Side-chain replacements in a minibinder against SigE

The target was the ECF RNA polymerase sigma factor SigE from Planctomycetia.

Target sequence: MQHRNERSEDEPIDDETVNAGAAGDRDALRSIYEATSDRVFRLMVRMVGPQDADDLTQQTFVRAFTRLAQFSGQSKFQTWLYRLATNEALQHLRREKHRRTKQLIVEPTMLATDHVEQDERIAMLRQALDQLDPELRAIFTLKEESGLSYQQIAQTLDIPEGTVGSRLNRARRELRKLLE

Starting binder sequence: MTDDEINELVDKFVELYFQYIKYGHYYRESYKRDGMSKETKRLLRKVRRIEKEFIVVKDILMANL

Co-folded model of the target and the binder:
Amino acid sequence: MQHRNERSEDEPIDDETVNAGAAGDRDALRSIYEATSDRVFRLMVRMVGPQDADDLTQQTFVRAFTRLAQFSGQSKFQTWLYRLATNEALQHLRREKHRRTKQLIVEPTMLATDHVEQDERIAMLRQALDQLDPELRAIFTLKEESGLSYQQIAQTLDIPEGTVGSRLNRARRELRKLLE
Amino acid sequence: MTDDEINELVDKFVELYFQYIKYGHYYRESYKRDGMSKETKRLLRKVRRIEKEFIVVKDILMANL
């Protein structure tokens, strides 16, 4: 019973399902998608904004299912999947940063219902996060994900575990400077 | 305020912002689908609650650099 309410959140897909999916079992692939797609989408919204997140989520799963036979089991499947998603998002942001300026995080303002003063205060943080190096933004995004340890964050970002703390401290310092 | 306390506020500030983006997205999707339904109004109230917490954390953070 120890995993009833944690089955989807902590370790959503067991090794048997991953192995079946790697062998081409369509029901296994569907189970993997259903168990993980909301979390991948949330990561994408945080990284690239909601406007591009649907397309990048789809691209992540196409790539994941194409490469599933190459999953070694060295890390948890969810960590491996998040690594693919994070790399896709970072490549996307690098392309957008090189081209003309694009708002990376879409303003959450809605038609006629928001107060201007509240929007201005939130806009300050939005602007600071848009100016933050995407790799530093990724550390905050992954830290927000429920159940990820520093070891899992390190595996996702392909950095030493001992670097996670210093990278987060740098991200905090850079954000403080951008906030004024 | 200690550096560790300031870092905790920075982390909370970012956490609240990401919650704001998430629930803002859910609100927009609900509005597109159902207009100002009961669920859409509930999501908007959640967004406004996050905004209030955000302002409090921002004010404390900015006062302490």

All structures and binding outcomes described here were computed, not measured.

The first step, Y17F in the binder's first helix, produced a large predicted loss. The tyrosine had lain against target residues I105, I122, L125, R126 and L129, whereas the phenylalanine variant could not be placed on the target with confidence. Only a hydroxyl group had been removed, which suggested that a polar tip mattered here, although no specific hydrogen bond accounted for it. The starting design remained the incumbent, the best design so far and the basis for the next step.

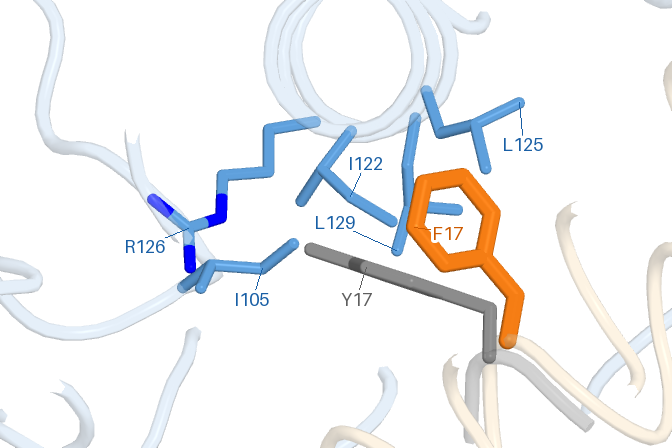
Y17F beside target I105, I122, L125, R126 and L129, with the old side chain in gray, the new one in orange and target residues in blue. Throughout, dashed lines are the polar contacts of just the one model drawn; the description keeps to bonds found in a majority of the models.

Next came R28F, further along the first helix, and predicted binding was essentially unchanged. The arginine had only grazed target P108, T109 and M110, and the phenylalanine found no lasting partner. The binder shifted, bringing its I21 against target V45, its E51 against target Q118 and its Y26 into a hydrogen bond with target D38. These contacts brought no net advantage, and the replacement was dropped.

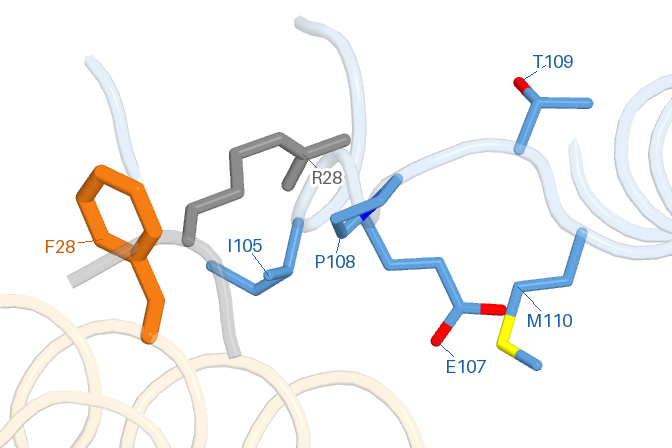
R28F near target P108, T109 and M110.

R28K, which preserved the positive charge, left the modelled interaction about as strong as before. The binder again moved, and lysine made no persistent contact with the target. This position seemed too peripheral for its chemistry to count for much, and the incumbent stayed.

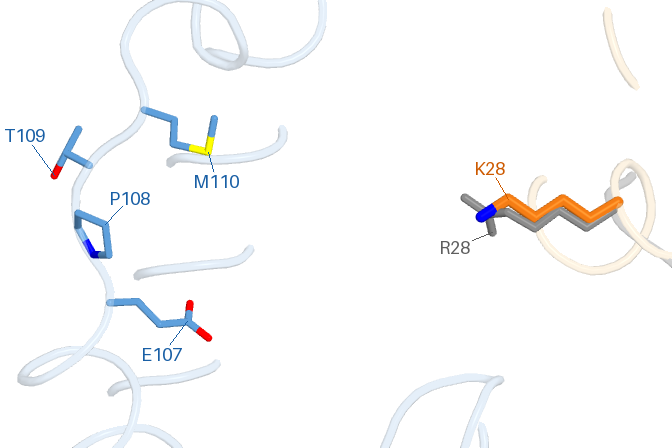
R28K alongside target E107, P108, T109 and M110.

The fourth step combined E15M and K22L in the first helix and gave a predicted gain. Binder E15 had sat close to target E144, pairing two negative charges, and methionine kept that contact without the repulsion. Binder K22 had lacked a stable partner, whereas leucine reached target R42 and V45, offering a hydrophobic surface suited to the valine and the arginine's carbon chain. Elsewhere, binder Y31 met target M110, and binder Y17 lost touch with target I122. Either replacement, or both, could have been responsible, and both entered the incumbent.

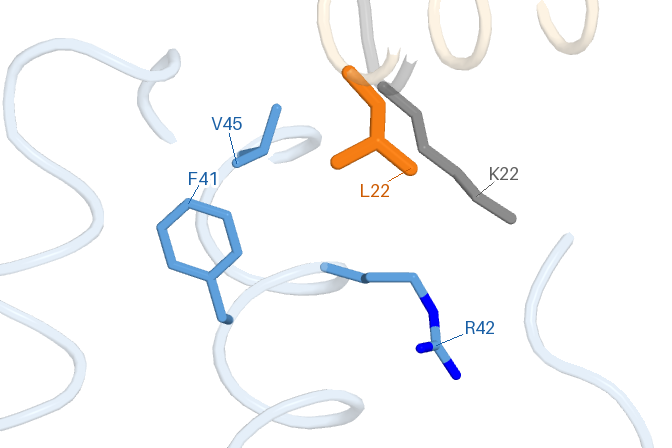
K22L with target F41, R42 and V45.

With K58F in the second helix, the modelled interaction became much stronger. The lysine had rested against target R121, another positive residue, while phenylalanine contacted both R121 and the target's M124. Exchanging a repelling charge for a ring that could lie against arginine and methionine was a plausible cause. The binder also repositioned, so that its V10, Y17 and I55 met target F140, I122 and D119, respectively, while its Y31 left target M110. K58F was carried forward.

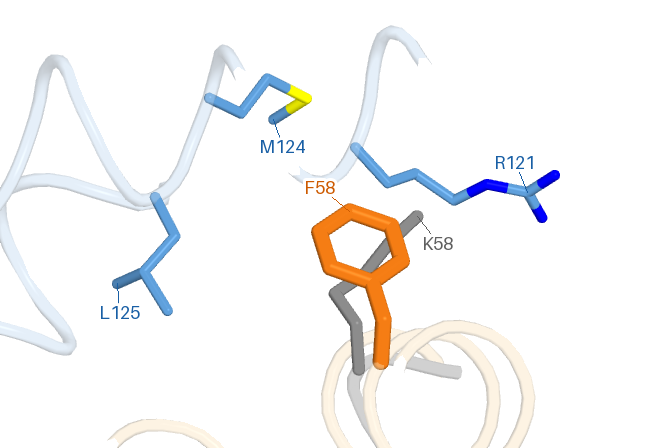
K58F beside target R121, M124 and L125.

The sixth step made D11T in the first helix, and predicted binding was sharply reduced. The aspartate had formed salt bridges with target K143 and R172. Neutral threonine could form neither and instead touched target F140 and E144. As the binder shifted, its V10 parted from target F140 and R172, and its F18 from target E144. A salt bridge gained between binder D3 and target R176 did not compensate. The aspartate probably helped hold this helix in position, and the incumbent kept it.

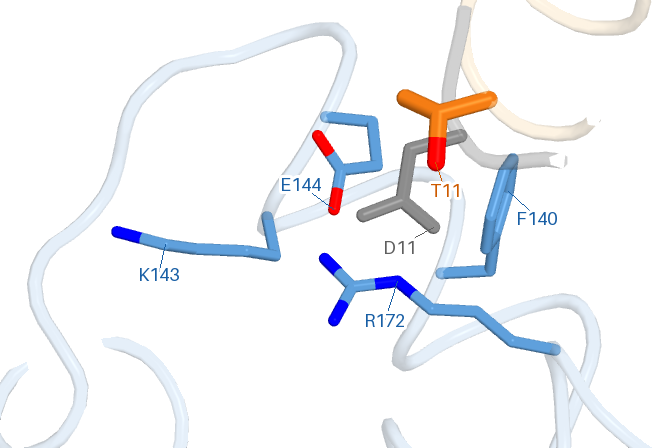
D11T among target F140, K143, E144 and R172.

F13V, also in the first helix, yielded a design expected to be a stronger binder. Phenylalanine had contacted target L125 and L179, while the smaller valine reached only L125. However, binder F58 now reached target L179, binder D59 met target R121, and binder D3 formed a salt bridge with target R176, although binder E51 lost target I122. One reading was that removing a bulky ring let its neighbours settle more closely onto the target. This variant became the incumbent.

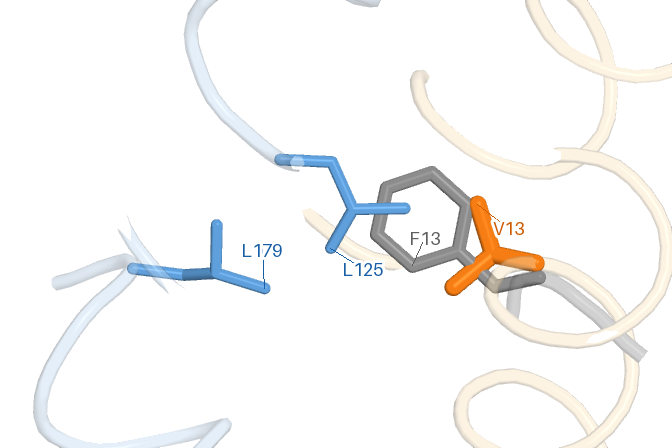
F13V next to target L125 and L179.

I6V, near the start of the first helix, made no appreciable difference to predicted binding. Isoleucine and valine both leaned on target R176, so the extra carbon appeared dispensable. The incumbent retained isoleucine.

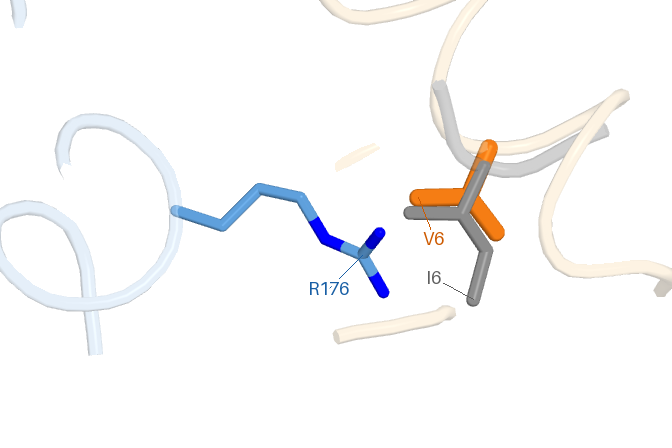
I6V beside target R176.

The ninth step paired L44E with I55V in the second helix, and the modelled interaction held level. Binder L44 had only brushed target V116, and glutamate there had no regular partner. At binder position 55, valine stayed against target R121 but gave up the isoleucine's contact with target D119. The lost contacts seemed minor, and neither replacement was adopted.

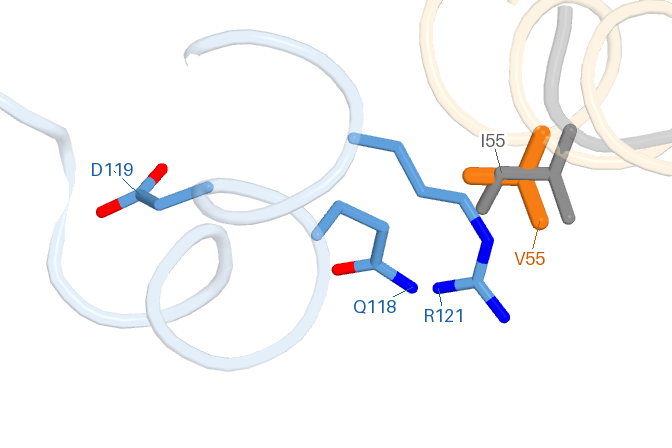
I55V near target Q118, D119 and R121.

Y17E and F54R, one in each helix, together caused a predicted loss. The glutamate formed a salt bridge with target R126 and still touched L125 and L129, but no longer I122. Binder F54 had covered target R121, I122 and L125, whereas arginine kept only I122 and brought its positive charge near target R126. Binder V14 and F58 gained contacts, while binder Y20, I21 and I55 lost some. Reduced aromatic packing and added repulsion may have outweighed the salt bridge, though the two effects of replacement could not be separated. The pair was rejected.

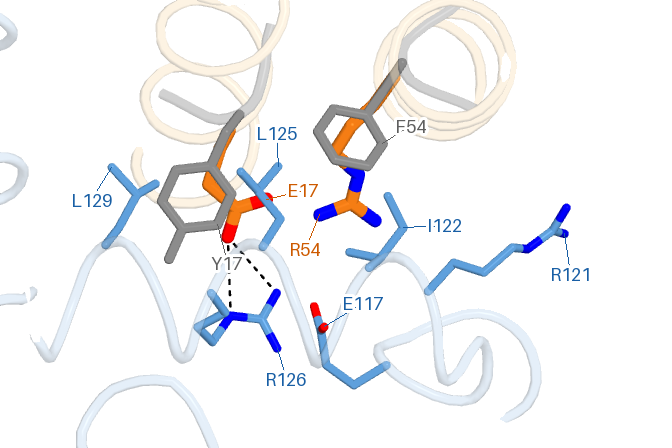
Y17E and F54R with target R121, I122, L125 and R126.

R28L brought neither a predicted gain nor a loss. In this incumbent, binder R28 rested on target M110, which leucine only skimmed. As with phenylalanine and lysine, the result suggested that little depended on this side chain, and arginine stayed.

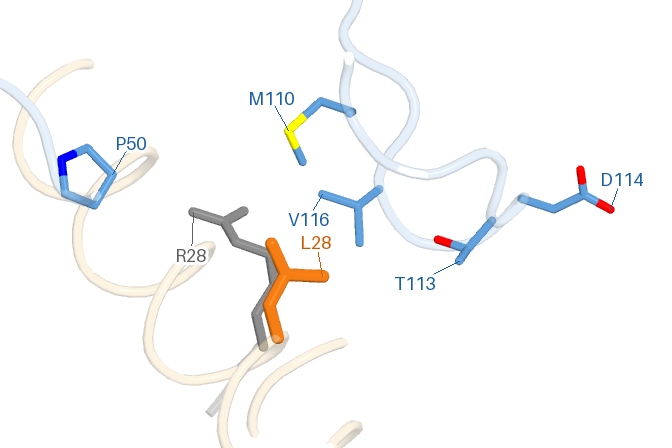
R28L in the vicinity of target P50, M110, D114 and V116.

After L65Y, at the binder's C terminus, predicted binding was about the same. Leucine had contacted target R176 and L179. Tyrosine lay against target R176 and E180 and hydrogen-bonded to the R176 backbone. The backbone of binder N64 also bonded to that arginine, and binder D11 pressed against target K143, but binder D3 lost its salt bridge to R176. The exchanges apparently cancelled out, and the incumbent stood.

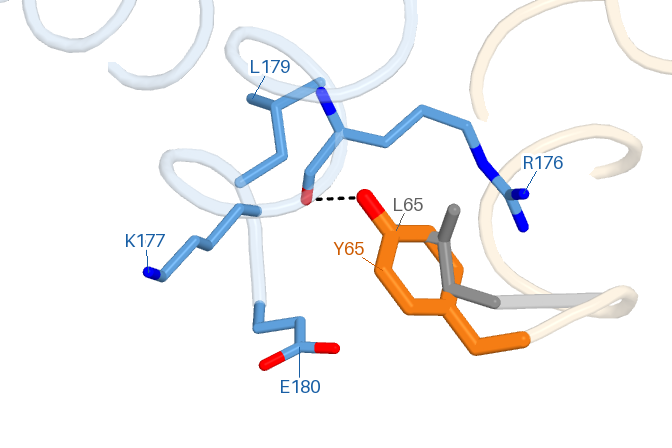
L65Y beside target R176, L179 and E180.

The thirteenth step joined I21V in the first helix with L61F in the second, leaving the modelled interaction effectively unchanged. Binder position 21 traded target V45 for P50. At binder position 61, where leucine had scarcely reached target L179, phenylalanine engaged both R176 and L179, while the salt bridge from binder D3 to target R176 disappeared. The replacements may each have been neutral or may have offset one another, and neither was kept.

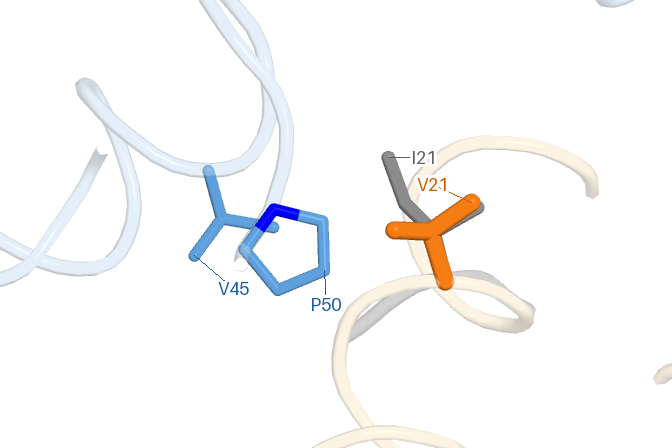
I21V with target V45 and P50.

The I6Y variant was expected to bind about as well as the incumbent. Where isoleucine had simply touched target R176, tyrosine lay against target R172 and R176 and hydrogen-bonded to their backbones. In return, binder D3 lost its salt bridge, and binder V10 exchanged target F140 and R176 for L175. The larger side chain seemed to gain contacts at its neighbours' expense, and it was not taken forward.

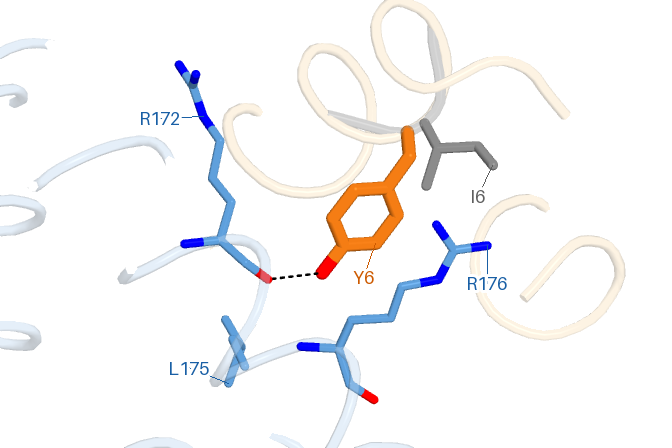
I6Y alongside target R172, L175 and R176.

Y17R made the modelled interaction weaker. Arginine maintained the tyrosine's contacts with target L125, R126 and L129 but lost I122, and binder I21 separated from target V45. A flexible, positive side chain was probably a poorer match than tyrosine for a largely hydrophobic patch bordered by another arginine. The incumbent kept Y17.

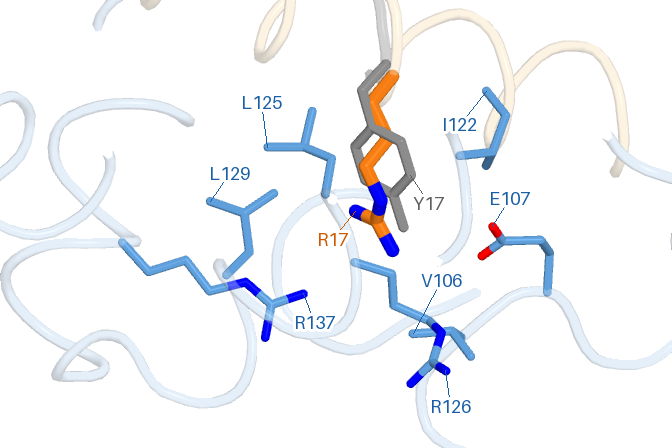
Y17R among target I122, L125, R126 and L129.

The best design overall carried F13V, E15M, K22L and K58F. It was expected to be a much stronger binder than the starting design, and its interface was predicted with confidence.

Final binder sequence: MTDDEINELVDKVVMLYFQYILYGHYYRESYKRDGMSKETKRLLRKVRRIEKEFIVVFDILMANL

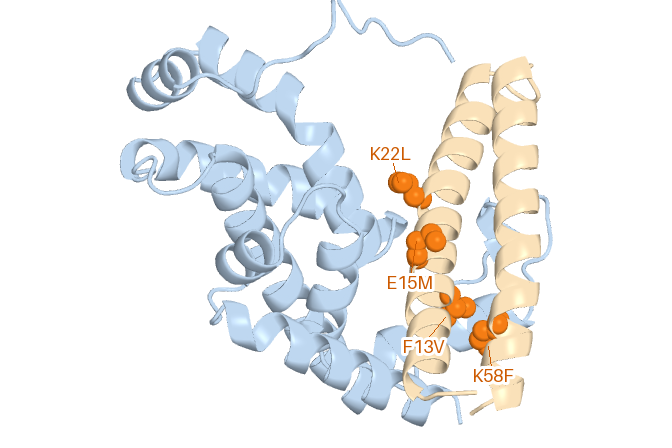
The whole final complex, with the target in pale blue, the binder in pale orange and the side chains from F13V, E15M, K22L and K58F as orange spheres.

Taken together, the predictions favored a hydrophobic and aromatic binder face supported by well-placed acids. Binder Y17, F54 and F58 covered the target helix bearing R121, I122, M124, L125 and L129, with tyrosine preferred over every alternative tried at 17. Binder V10, V14 and F18 gathered around target F140, although these positions were never varied. Aspartate was favored at binder position 11, opposite target K143 and R172, as was a small hydrophobic residue at 13 when F58 was present. Methionine at 15 and leucine at 22 were favored as a pair, facing target E144 and the R42 and V45 patch, respectively.

The predictions argued against removing the charge of binder D11 or the hydroxyl of binder Y17. They also suggested avoiding like charges next to target R121, R126 and E144. Binder positions 6, 28 and 65 tolerated the replacements tried, as did 21, 44, 55 and 61 in pairs, but extra bulk or hydrogen bonds around target R176 brought no predicted gain.